Mutating an antibody Fv against an SCP2 domain-containing protein

The target was an SCP2 domain-containing protein from Planctomycetota: MAYIRMNERPEIPDYITHTEYFNHLLKDRVNNSPISKIPNLSAIIQFEITDRGKGIWYVVVENGFVTEVTKEMLEKPTCVFILDSDTFLSILRREITPQKAFFKGKVTIKGNMLLALKMNILVEYM

The starting Fv was: VH: QVQLVQSGAEVKKPGASVKVSCKASGYTSDGKTYHWVRQAPGQGLEWMGYIIPKNGTTKYNEKFRGKATMTSDTSASTAYMELSSLRSDDTAVYYCARMSDDSISLEYWGQGTTVTVSS VL: DIVMTQSPSTLSASVGDRVTITCKASQDVGNYLAWYQQKPGKAPKLLISDATTLQSGVPSRFSGSGSGTEFTLTISSLQPDDFATYFCQQRNFLTSTFGQGTKLEIK

Every structure and binding outcome here was computed, not measured.

The first candidate combined VH K32N and VL F93I (numbering is sequential along each chain, and residues without VH or VL are the target's). VH Lys32 had sat near the like-charged Lys104, while VL Phe93 touched Pro98, Gln99, Phe102, Ala116, Leu117 and Met119. Incorporating both mutations was predicted to boost affinity greatly. VL Ile93 traded Pro98 and Gln99 for Phe103 and Met113, and VH Asn32 merely grazed Phe103 and Lys104. VH Asp101 gained a salt bridge to Lys104, and VH Thr33 a backbone hydrogen bond to Phe103. Relieved repulsion and better hydrophobic fit may both have helped. This became the reference, the design on which candidates were built and judged.

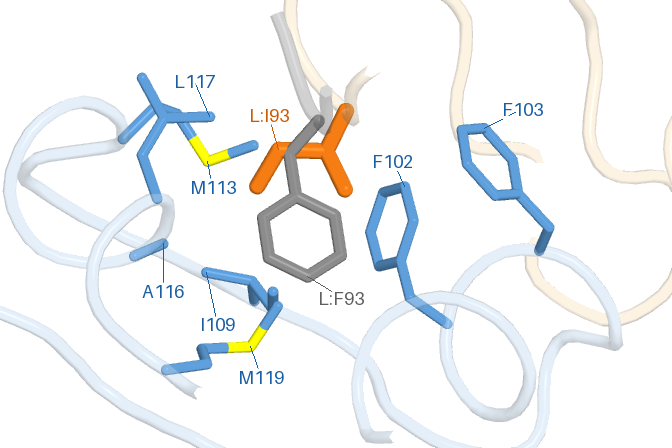
VL F93I is shown among target residues including Phe102, Phe103 and Met113, with the old side chain gray, the new one orange and the target blue. Dashes in these pictures mark polar contacts in a single prediction; a bond that most other predictions lack is treated as absent in the text.

VL T52D changed a CDR-L2 threonine with no stable target contact. With it in place, predicted binding stayed about level. VL Leu94 picked up Leu114, but the aspartate engaged nothing, probably lying too far away to matter. The reference was kept.

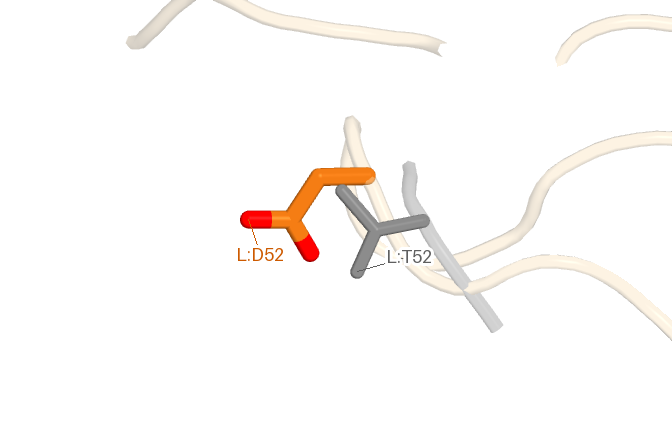
VL T52D is shown with no target residue near enough to draw.

Next came VH N32E and VH S100G, at two residues that only brushed Lys104. The variant's modelled grip was tighter than before, and it became the reference. VH Glu32 lay against Lys104 and took over the salt bridge from VH Asp101, while VH Gly100 skimmed Lys100. Charge pairing was a plausible cause, although the glycine's share could not be separated.

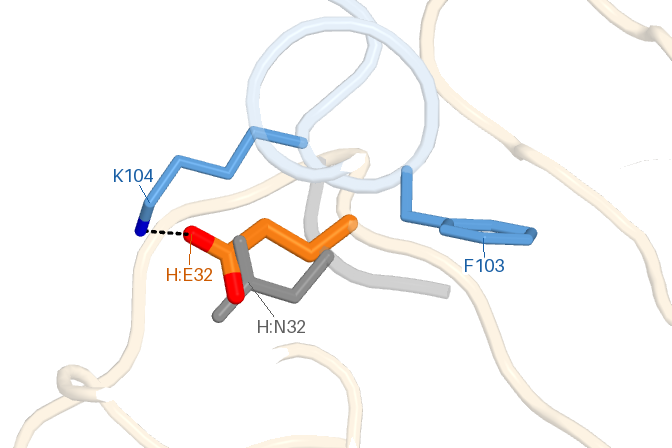
VH N32E is shown beside target Phe103 and Lys104.

VH N55V and VL L94W replaced an asparagine hydrogen-bonded to Thr108 and a leucine resting on Met113, Leu114 and Leu117. The predicted call was reduced binding. The valine touched Gly105 but could not keep the hydrogen bond, and the tryptophan gave up both target leucines for Ile109 and Ala116. Either loss might have been responsible.

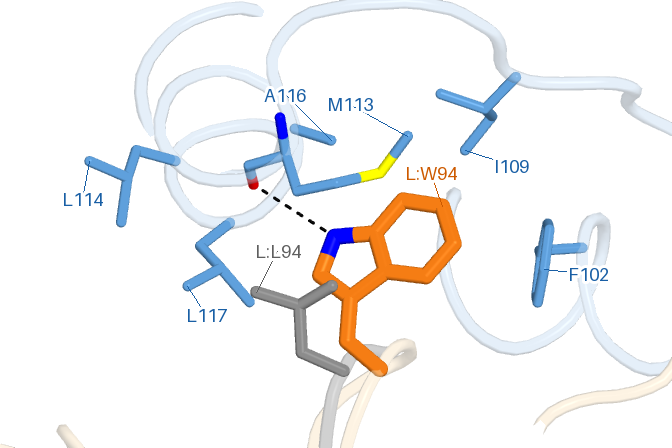
VL L94W is shown with target residues including Ile109, Met113, Leu114 and Leu117.

In CDR-H1, VH G31Q and VH E32W altered a glycine that grazed Lys104 and the glutamate paired with that lysine. Computed affinity declined from the reference. The tryptophan leaned on Lys100 and Lys104, and the glutamine hardly reached the target. Added bulk apparently could not replace the salt bridge.

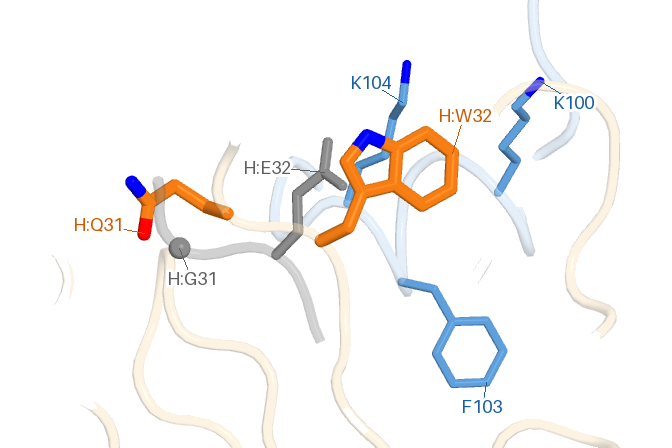
VH E32W and VH G31Q are shown near target Lys100, Phe103 and Lys104.

Another candidate carried VH T33M and VL I93Y. The threonine had rested on Phe103 and hydrogen-bonded to its backbone, while the isoleucine touched Phe102, Phe103, Ala116 and Met119. In models of the complex, the variant bound far less favorably than the reference. It could not be placed reliably, so its contacts were unknown. Losing the threonine hydroxyl or crowding the hydrophobic patch with tyrosine were both possible causes.

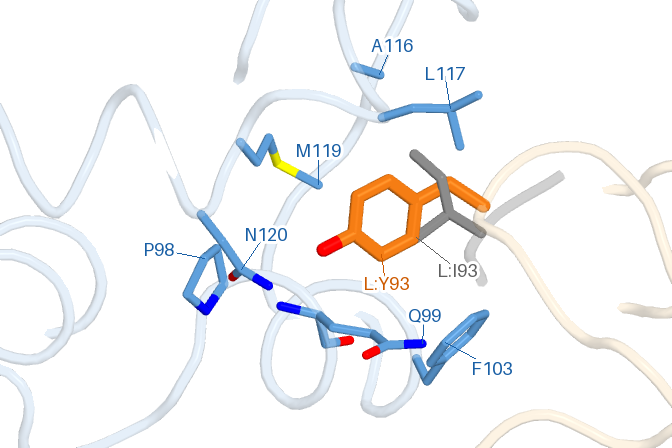
VL I93Y is shown with target residues including Gln99, Phe103, Ala116 and Met119.

VH E32N and VH M99Q changed the salt-bridge partner of Lys104 and a CDR-H3 methionine lying against Phe103 and Lys104. Incorporating them was predicted to reduce affinity. The glutamine kept only Phe103, and the asparagine made glancing contact. VH Asp101 resumed its bridge to Lys104, which seemingly did not make up for losing the glutamate, the methionine or both.

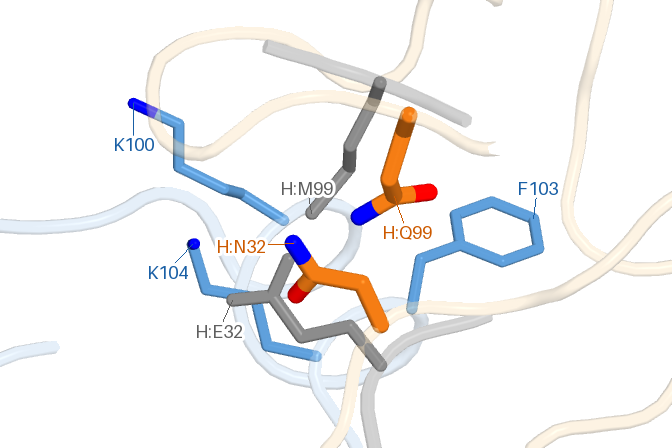
VH M99Q and VH E32N are shown near target Lys100, Phe103 and Lys104.

VH T33Q and VH T57E replaced the threonine bonded to the Phe103 backbone and a CDR-H2 threonine that scarcely met Phe102. With both in place, predicted binding fell sharply. No dependable arrangement of the complex emerged, so contacts could not explain the drop. The change at VH Thr33 was the likelier culprit, since a longer side chain might not fit so near the target backbone.

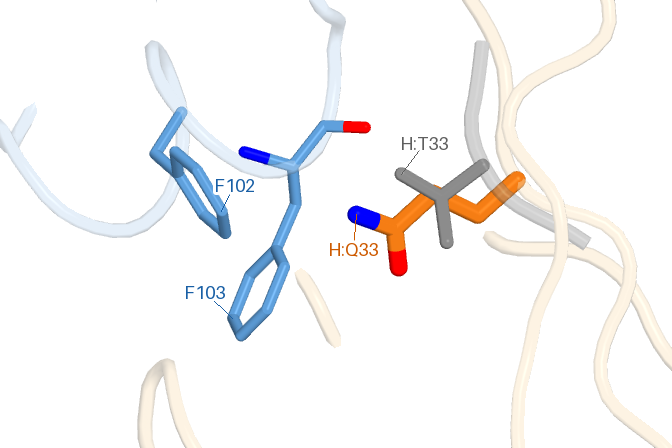
VH T33Q is shown beside target Phe102 and Phe103.

VL R91I changed a single CDR-L3 arginine that lay against Phe103. This variant's predicted hold on the target was tighter than before, making it the new reference. The isoleucine kept the Phe103 contact and VL Ile93 regained Leu117, although VH His35 eased away from Phe103. A compact hydrocarbon probably suited the aromatic ring better than a long, charged side chain, which is costly to shield from water.

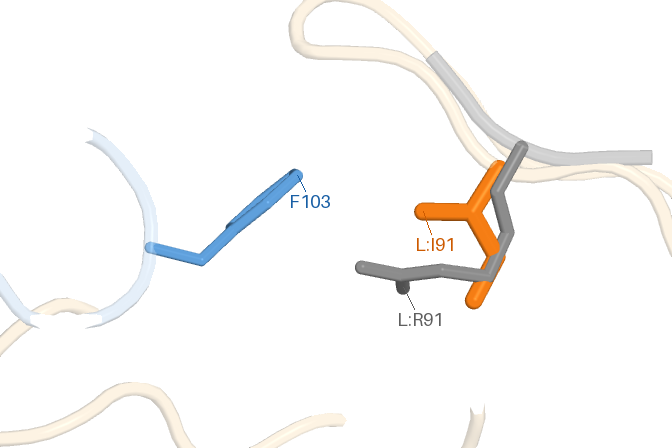
VL R91I is shown beside target Phe103.

VH T33I and VH Y50M exchanged the hydrogen-bonding threonine and a tyrosine that contacted Phe102 and Phe103. The prediction was greatly reduced binding, with no trustworthy docked structure. Isoleucine is branched like threonine but lacks its hydroxyl, which hinted that this group mattered. Removing the tyrosine ring could equally have done the damage.

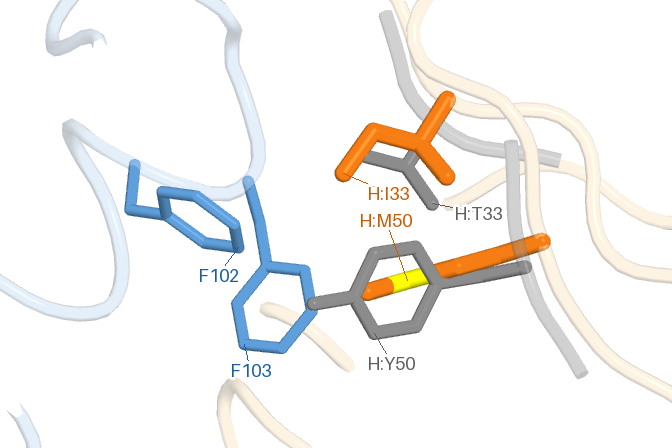
VH Y50M and VH T33I are shown beside target Phe102 and Phe103.

VL N92V altered an asparagine resting on Leu117. Computed affinity showed a steep decline from the reference. Valine still touched Leu117, but VL Ile93 lost that residue and VH Met99 lost Lys100. These small shifts did not explain so large a fall; perhaps the branched valine disturbed the shape of CDR-L3.

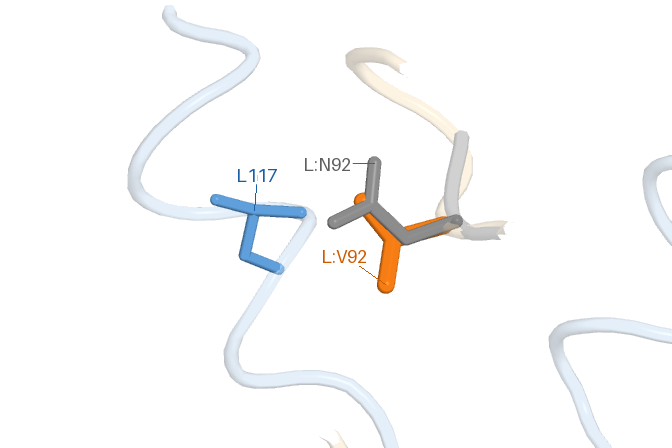
VL N92V is shown beside target Leu117.

VH H35I replaced a histidine that by now only brushed Phe103. In the modelled complex, the variant bound about as favorably as the reference, which was retained. The isoleucine made no lasting contact, and backbone hydrogen bonding to Lys100 moved from VH Asp101 to VH Gly100 and VH Ser103. The histidine appeared to contribute little.

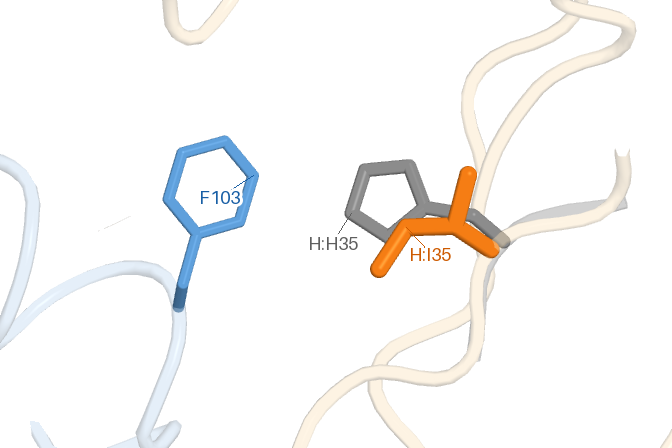
VH H35I is shown with target Phe103.

VL Y32L removed a CDR-L1 tyrosine that lay on Gln99 and hydrogen-bonded to both Gln99 and Asn120. Incorporating it left predicted affinity essentially unaltered, and the reference stood. Leucine preserved the packing without the hydrogen bonds, suggesting that those bonds were worth little more than the ones water could supply.

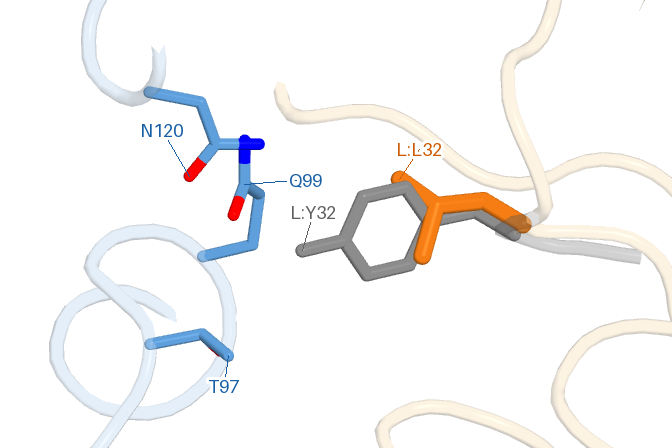
VL Y32L is shown near target Thr97, Gln99 and Asn120.

VH N55D and VL I93D changed the partner of Thr108 and the isoleucine spanning Phe102, Phe103, Met113, Ala116, Leu117 and Met119. With the two aspartates in place, modelled binding fell a long way. VH Asp55 kept the bond to Thr108, whereas VL Asp93 only skimmed Ala116 and Leu117. Putting a charge against that hydrophobic patch was therefore the more probable cause.

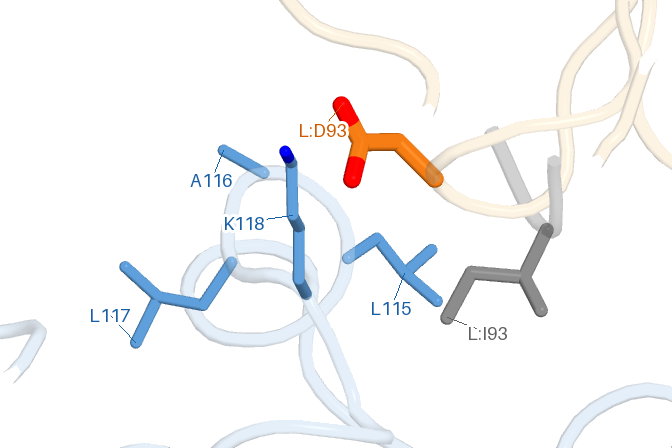
VL I93D is shown near target Leu115, Ala116, Leu117 and Lys118, with the old binder overlaid on the new pose.

In CDR-H3, VH S103Q and VH I104W replaced a serine that grazed Lys100 and an isoleucine set against Gln99, Lys100 and Phe103. The variant's computed grip was looser than before. The glutamine reached Lys100, but the tryptophan held only Gln99, and VH Thr33 lost its backbone-to-backbone bond with Phe103. The large ring may have nudged neighboring contacts out of position.

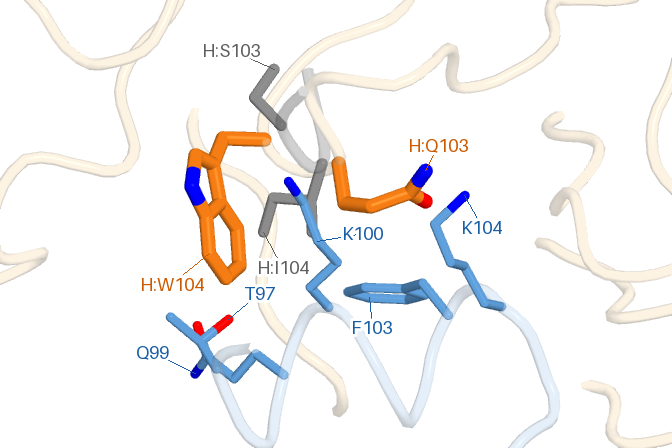
VH I104W and VH S103Q are shown with target residues including Gln99, Lys100 and Phe103.

The best design overall was the reference established by VL R91I. It differed from the start by VH K32E, VH S100G, VL R91I and VL F93I, and was predicted to bind far better, with a confidently modelled interface.

Its sequence was: VH: QVQLVQSGAEVKKPGASVKVSCKASGYTSDGETYHWVRQAPGQGLEWMGYIIPKNGTTKYNEKFRGKATMTSDTSASTAYMELSSLRSDDTAVYYCARMGDDSISLEYWGQGTTVTVSS VL: DIVMTQSPSTLSASVGDRVTITCKASQDVGNYLAWYQQKPGKAPKLLISDATTLQSGVPSRFSGSGSGTEFTLTISSLQPDDFATYFCQQINILTSTFGQGTKLEIK

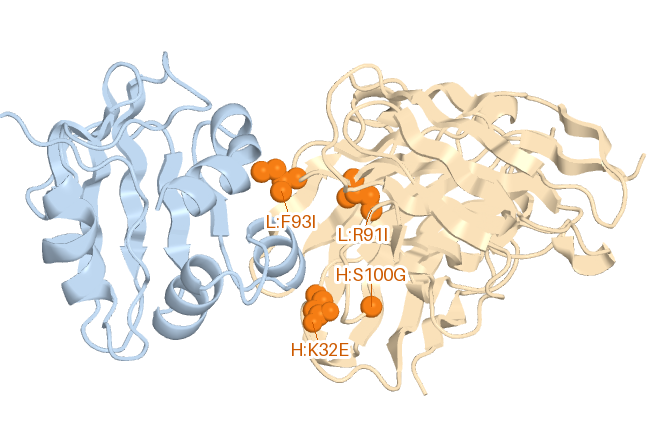
The whole final complex is shown with the target pale blue, the binder pale orange and the side chains that differ from the start as orange spheres.

Taken together, the predictions favored a binder that covered the target's helical hydrophobic patch, from Phe102 and Phe103 across to Met113, Ala116, Leu117 and Met119. Medium-sized nonpolar side chains did most of this: isoleucine at VL 91, VL 93 and VH 104, leucine at VL 94 and methionine at VH 99, alongside the ring of VH Tyr50. Around the patch, they favored an acid at VH 32 facing Lys104, threonine at VH 33 against the Phe103 backbone, a hydrogen-bonding partner for Thr108 at VH 55, and asparagine at VL 92. Only the preferences at VL 91 and VL 92 were isolated by single mutations; the rest were inferred from pairs. VH 35, VL 32 and VL 52 each tolerated the one change tried.

The predictions argued against a positive charge beside Lys104, charged side chains on the hydrophobic patch, large aromatic rings where leucine or isoleucine already fitted, and giving up VH Thr33 or VL Asn92.